# Mutating a minibinder against a phenylacetic acid degradation protein

The target is a phenylacetic acid degradation protein from Pseudomonadota, possibly a single domain of it. All structures and binding outcomes here are computed predictions, not assay results.

Target sequence: MGPGAVLRGDFGRIVMERESNLQDNCVVHTGPDHDTVMEEHAHIGHGAVLHYCRIGRDALVGMNAVVMDDAVIGERTIVAAMSFVRIGAQIPAGVLVTGAPARVVRELTEADLAGKRLGTRLYVELARRCLAGLEPVAPLPAVEAGRRRTHWEVLVRPAPDRQIP

Starting binder, 66 residues: GFPPTATRLIYESGNHVVVFRVRRDDDDDDDDDDPKVIRVPLSDGSTAVMVLDARGRLTIWTEPPQ

Modelled complex:
Amino acid sequence: MGPGAVLRGDFGRIVMERESNLQDNCVVHTGPDHDTVMEEHAHIGHGAVLHYCRIGRDALVGMNAVVMDDAVIGERTIVAAMSFVRIGAQIPAGVLVTGAPARVVRELTEADLAGKRLGTRLYVELARRCLAGLEPVAPLPAVEAGRRRTHWEVLVRPAPDRQIP
Amino acid sequence: GFPPTATRLIYESGNHVVVFRVRRDDDDDDDDDDPKVIRVPLSDGSTAVMVLDARGRLTIWTEPPQ
Repeated sequence: MGPGAVLRGDFGRIVMERESNLQDNCVVHTGPDHDTVMEEHAHIGHGAVLHYCRIGRDALVGMNAVVMDDAVIGERTIVAAMSFVRIGAQIPAGVLVTGAPARVVRELTEADLAGKRLGTRLYVELARRCLAGLEPVAPLPAVEAGRRRTHWEVLVRPAPDRQIP
Repeated sequence: GFPPTATRLIYESGNHVVVFRVRRDDDDDDDDDDPKVIRVPLSDGSTAVMVLDARGRLTIWTEPPQ
């Protein structure tokens, strides 16, 4: 059992559209009159922080990246690992952004997009290139070979009666 | 094939923690027919709500007290 992801709503909604993927160690936060939304097929890499934002369809947020309030990540866009997307940033569709603060580096090619759909391999390679000199730490895609698809089944275990006054 | 999503969603609301577990299952079960609404009343009168709708959308929020 992995460590899971931490979600905090504070009367806002956290929405994961069909086939979105929120990996372990992520933190997702929203609040009153705000939704934090992961659109269909969005991928949120290990340890990423989503704070009051919207992640577009088929976008990829790299490991340990941070996406701040009111930021919108355009569809198919890749946010490189460890990037910081500042408050209110409106990131176009189909681009690669990197850095702290994140900046558009280039448009993605069809080859980039096809590789992203093949799982983590392209994501790992793009993160490696953007971090320059860092060794890759992401799992190899071979782990997915025995799994045809991921199903969302929900098992509720309410918090125990240990409340903190 | 994508990396698996988290199987434990640790939902924090006010001073409460509700753990929602996404059970991994074989593809042969009734996964496509299972819309779920889970409501967990909290001690401050609010309710933590998780909805998995028929389209596969998962929504988590807290309803304030009536």

The binder's first strand pairs with the target's backbone at A5, L7 and G9, while its fifth pairs with target I14 and M16. Binder E12 and R57 form salt bridges with target R8 and E17, respectively. The binder's opening loop lies against target N21 and L22, and its second strand reaches target W152 and L155.

Each design mutates the running best, initially this starting binder. Mutations always name binder residues.

## Design 1: T59Y

Problem: Is T59Y predicted to undermine what the running best does well?

Solution: Yes, it undermines it. In the fifth strand, threonine rests against target R13. Tyrosine also reaches target V15, but the binder shifts, suggesting that the ring is too bulky here.

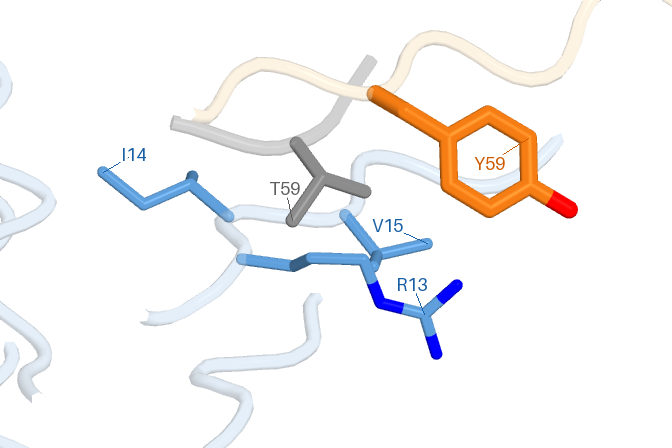
T59Y beside target R13, I14 and V15, with the old side chain gray, the new one orange and target residues blue. Dashes in these pictures mark polar contacts in a single prediction; the text counts only contacts that most of the models share.

## Design 2: D31Y

Problem: Estimate whether D31Y improves, impairs or maintains binding.

Solution: It likely maintains it. This loop aspartate has no stable target contact, and tyrosine only grazes target H151.

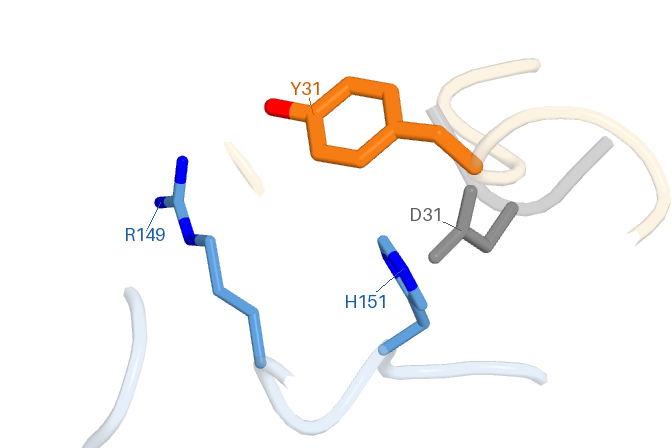
D31Y with target R149 and H151.

## Design 3: I10T+R23D

Problem: True or false: I10T+R23D strengthens predicted binding.

Solution: False; it gets weaker. T10 keeps isoleucine's backbone bonds to target A5 and L7 and its contact with target V6. In the second strand, D23 loses arginine's contact with target L155, perhaps because it is shorter. The binder moves, and its F2 and T5 lose contacts. Neither mutation can be blamed alone.

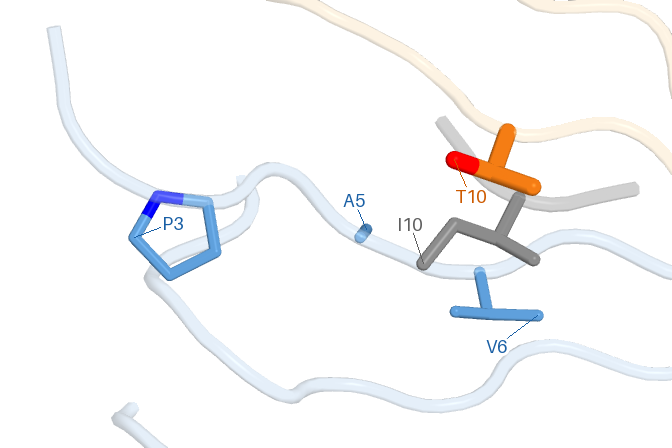
I10T with target P3, A5 and V6.

## Design 4: D31T

Problem: Should we expect D31T to undermine the running best?

Solution: No, it keeps pace. Neither residue steadily touches the target, so this loop's charge at position 31 seems dispensable.

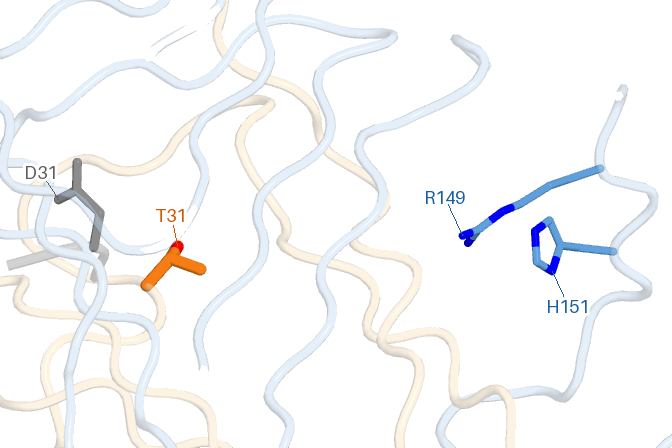
D31T with target R149 and H151.

## Design 5: G1S

Problem: What is the likely effect of G1S on binding?

Solution: It is likely maintained. The terminal glycine brushes target L118, whereas serine finds no lasting partner. The binder repositions without evident cost.

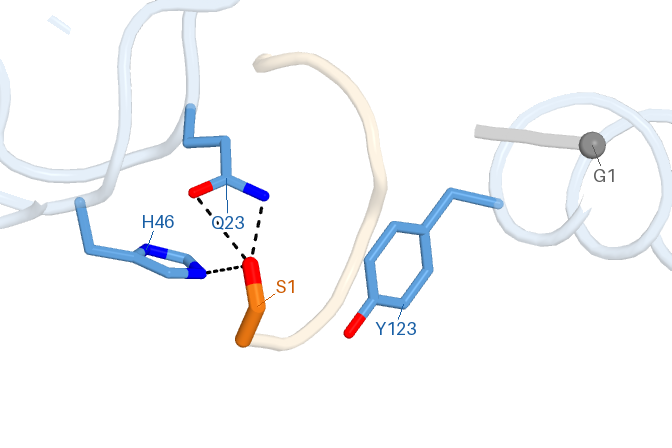
G1S with target Q23, H46 and Y123.

## Design 6: D27S+R57L

Problem: True or false: D27S+R57L tightens modelled binding.

Solution: False; it weakens. Loop position 27 has no stable contact either way. In the fifth strand, leucine still touches target E17 but loses arginine's salt bridge to it and the contact with target V15. The missing charge is a plausible cause, though not isolated.

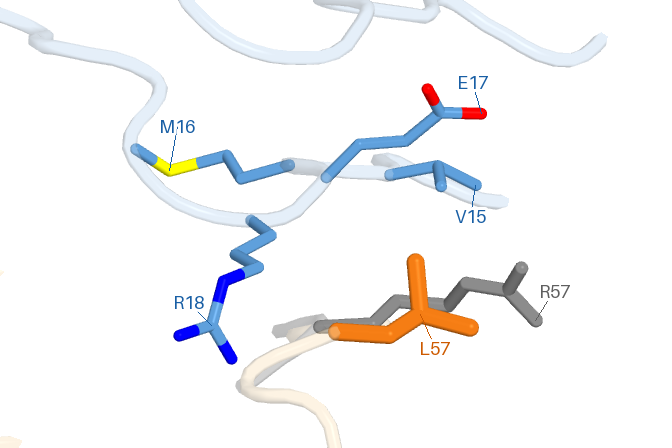
R57L with target V15, M16, E17 and R18.

## Design 7: H16Q+V17D

Problem: Is H16Q+V17D predicted to undermine the running best?

Solution: No, it holds level. In the second strand, Q16 meets target V156, where histidine had no steady partner. D17 trades valine's faint touch on target A159 for backbone pairing and a salt bridge with target R157. The binder shifts and its G14 loses a hydrogen bond to target R8, possibly offsetting these gains.

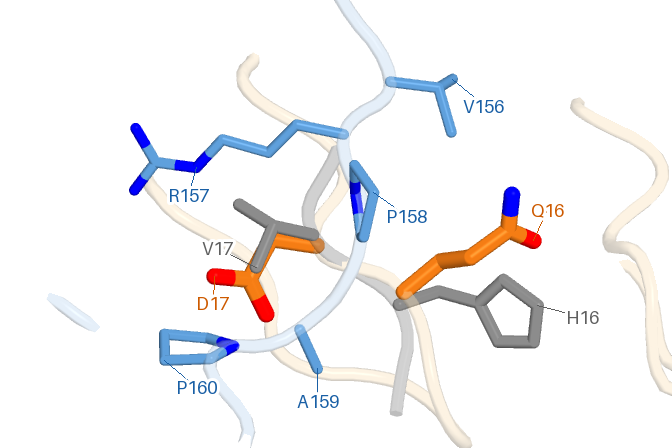
H16Q+V17D with target V156, R157, P158, A159 and P160.

## Design 8: S13H

Problem: Estimate how S13H affects binding.

Solution: It likely improves it. Serine in the first strand has no steady partner, but histidine lies against target F11, probably because its ring offers more reach and surface. Binder F2 also gains target K116, and binder R24 hydrogen-bonds to the backbone of target S20. This becomes the running best.

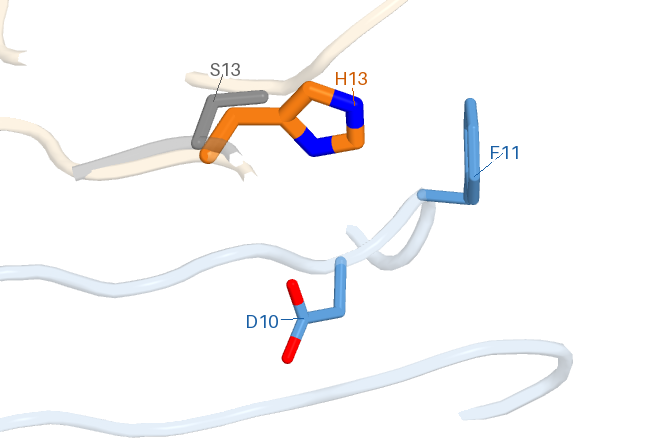
S13H with target D10 and F11.

## Design 9: P3S+I60V

Problem: True or false: P3S+I60V strengthens computed binding.

Solution: False; it declines. Loop proline sits against target Q23, which serine merely skims. V60 preserves the fifth strand's backbone bond to target I14. As the binder shifts, its F2 loses target L60 and K116, and its R24 loses target S20. A floppier loop could be responsible, but so could the smaller side chain at 60.

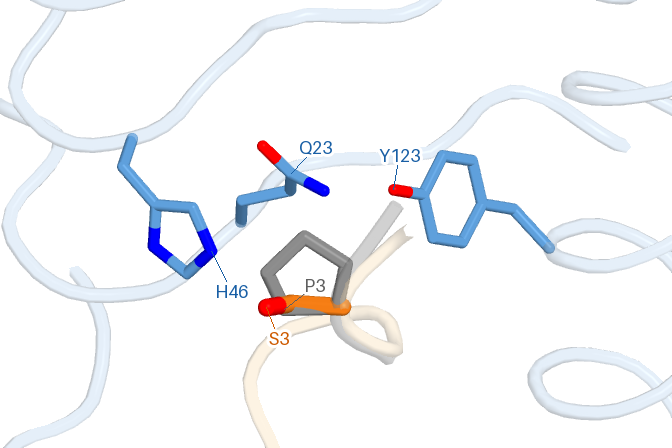
P3S with target Q23, H46 and Y123.

## Design 10: F20P

Problem: Is F20P expected to undermine the running best?

Solution: Yes, severely. Phenylalanine only grazes target V154, yet with proline no reliable bound arrangement emerges. Proline lacks a backbone NH and may disrupt the binder's second strand, and with it the fold.

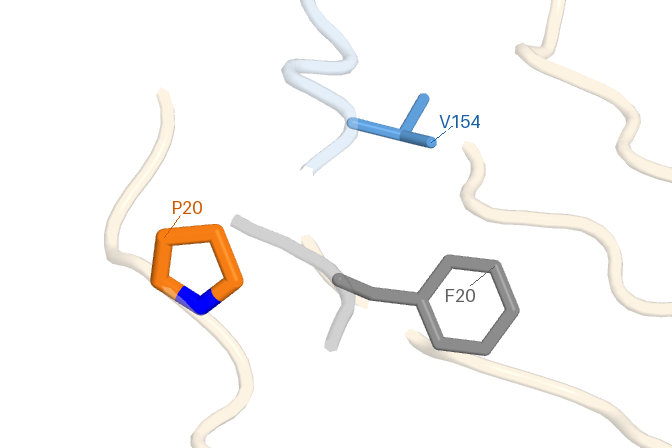
F20P laid onto the earlier design's pose, with target V154.

## Design 11: R8Y

Problem: Estimate whether R8Y improves, impairs or maintains binding.

Solution: It likely impairs it greatly. Tyrosine keeps the first strand's backbone bond to target A5 but loses arginine's contact with target M1. The binder moves, its T5 leaving target N21 and its R21 leaving target M1 and E153. A rigid ring may fit poorly where a flexible, charged chain lay.

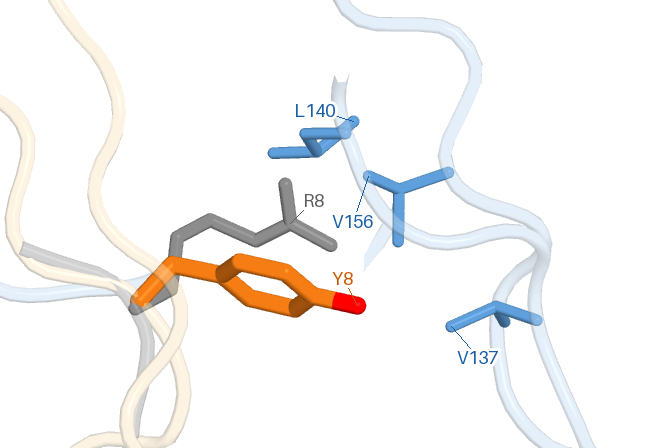
R8Y with target V137, L140 and V156.

## Design 12: P3V+R55N

Problem: True or false: P3V+R55N strengthens predicted binding.

Solution: False; it gets weaker. Valine replaces proline's packing against target Q23 with glancing touches on target N21, Q23 and H46. Loop position 55 skims target R18 either way. The shifted binder gains backbone bonds to target H151 and R157, but its F2 loses target L60, K116 and G119. As in design 9, proline may be positioning F2, though neither design isolates it.

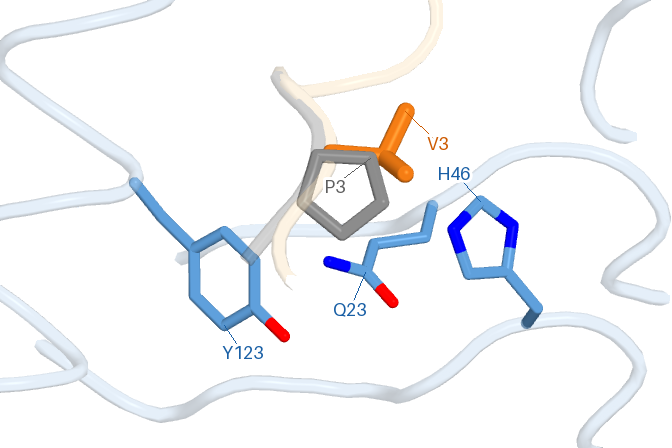
P3V with target Q23, H46 and Y123.

## Design 13: I10T+T59V

Problem: Is I10T+T59V predicted to undermine the running best?

Solution: No, it builds on it. T10 preserves the first strand's contacts with target A5, V6 and L7. V59 keeps target R13 and adds target V15, offering a nonpolar surface without tyrosine's bulk. Binder H13 gains a hydrogen bond to target D10, while binder R21 and R57 lose target E153 and V15, respectively. The credit cannot be divided, and both mutations join the running best.

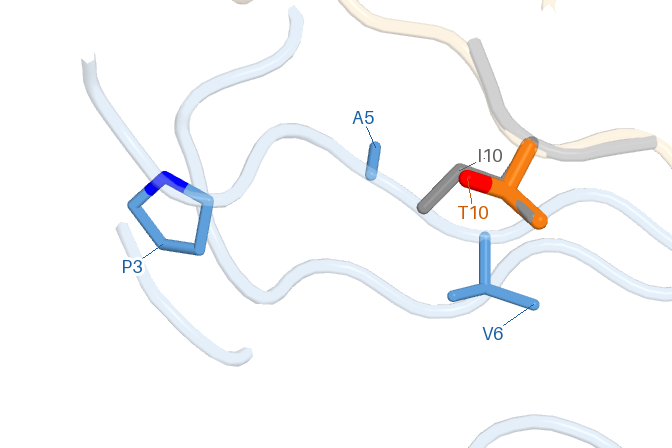
I10T with target P3, A5 and V6.

## Design 14: A6R+L9F

Problem: Estimate the effect of A6R+L9F on binding.

Solution: It is likely impaired, by a wide margin. Loop alanine nestles against target G4 and bonds to the backbone of target L22; arginine does neither. F9, in the first strand, adds target M1 and A5 to leucine's contact with target L7. The binder shifts and its F2 loses target H43, L60 and G119. Either enlargement might crowd the interface.

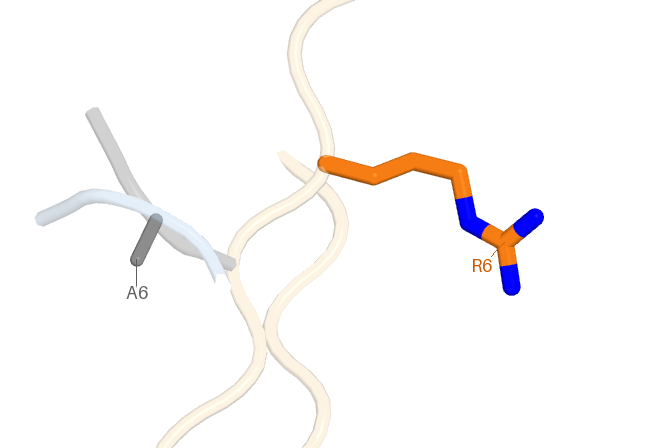
A6R, with no target residue close enough to be drawn.

## Design 15: A6S

Problem: True or false: A6S strengthens modelled binding.

Solution: False; it weakens. Serine keeps alanine's contacts and adds hydrogen bonds to the backbone of target L22, Q23 and D24 and to that aspartate's side chain. The contacts do not explain the decline; stripping water from the hydroxyl may cost more than these bonds repay.

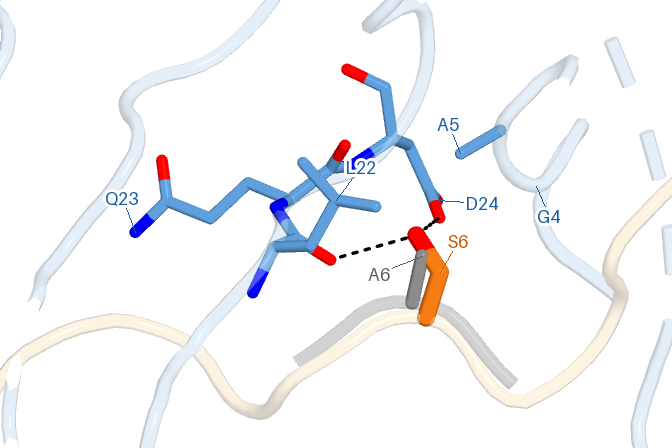
A6S with target G4, A5, L22, Q23 and D24.

## Design 16: D27E

Problem: Should we expect D27E to undermine the running best?

Solution: No, it keeps pace. Neither acid in this loop engages the target steadily. Binder R21 regains target E153 with no apparent benefit.

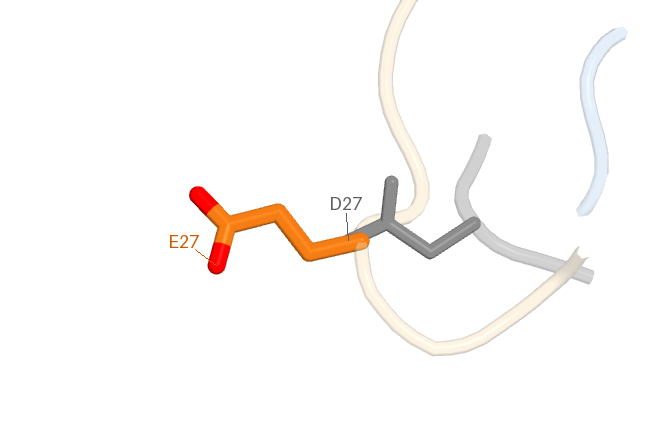
D27E, with no target residue near enough to show.

## Design 17: T7Q

Problem: Estimate whether T7Q improves, impairs or maintains binding.

Solution: It likely maintains it. Loop threonine has no steady partner, while the longer glutamine hydrogen-bonds to the backbone of target L22. The binder shifts, its E12 gaining a salt bridge to target R148 as its F2 loses target H43, L60 and G119. These changes may cancel.

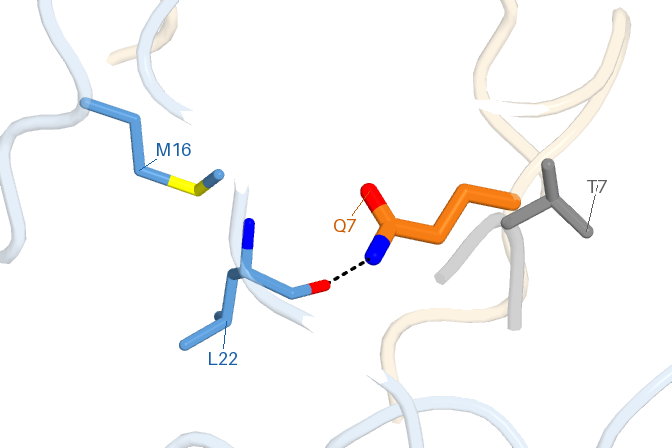
T7Q with target M16 and L22.

## Design 18: V19P

Problem: True or false: V19P strengthens predicted binding.

Solution: False; it drops. Valine in the second strand brushes target W152 and E153, whereas proline makes a backbone bond with target V154. The binder moves, its T10 losing target V6 and its H13 losing the bond to target D10. Proline probably distorts the strand.

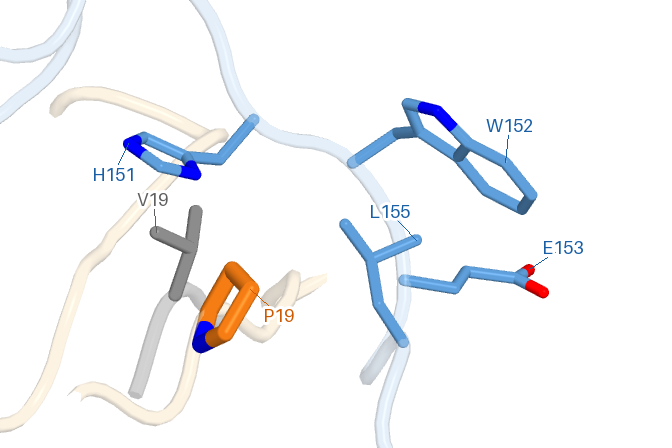
V19P with target H151, W152, E153 and L155.

## The resulting binder

The best overall is design 13, carrying I10T+S13H+T59V. It is predicted to bind far better than the starting binder, with a confidently modelled interface.

Final sequence: GFPPTATRLTYEHGNHVVVFRVRRDDDDDDDDDDPKVIRVPLSDGSTAVMVLDARGRLVIWTEPPQ

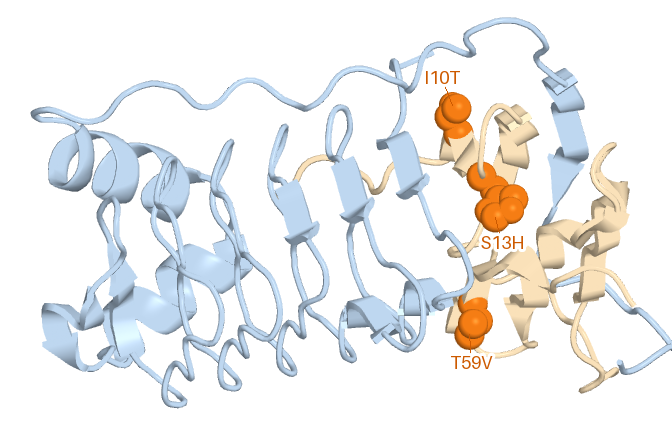
The final complex, with the target pale blue, the binder pale orange and side chains that differ from the start as orange spheres.

## What this target wants

The predictions favor backbone pairing from binder positions 8, 10 and 12 to target A5, L7 and G9, and from binder positions 58 and 60 to target M16 and I14. Around that frame, they favor histidine at 13 beside target D10 and F11, and the compact, branched pair T10 and V59. Binder E12 and R57 supply charges complementary to target R8 and E17, and arginine outperforms tyrosine at binder position 8. The opening loop does best keeping F2 against target H43, L60 and G119, proline at 3, and a small, nonpolar alanine at 6.

The predictions disfavor tyrosine at binder position 59, serine at 6 and proline at 19 or 20, while positions 1, 27 and 31 appear tolerant. Extra contacts alone do not ensure better predicted binding, especially when established ones are lost.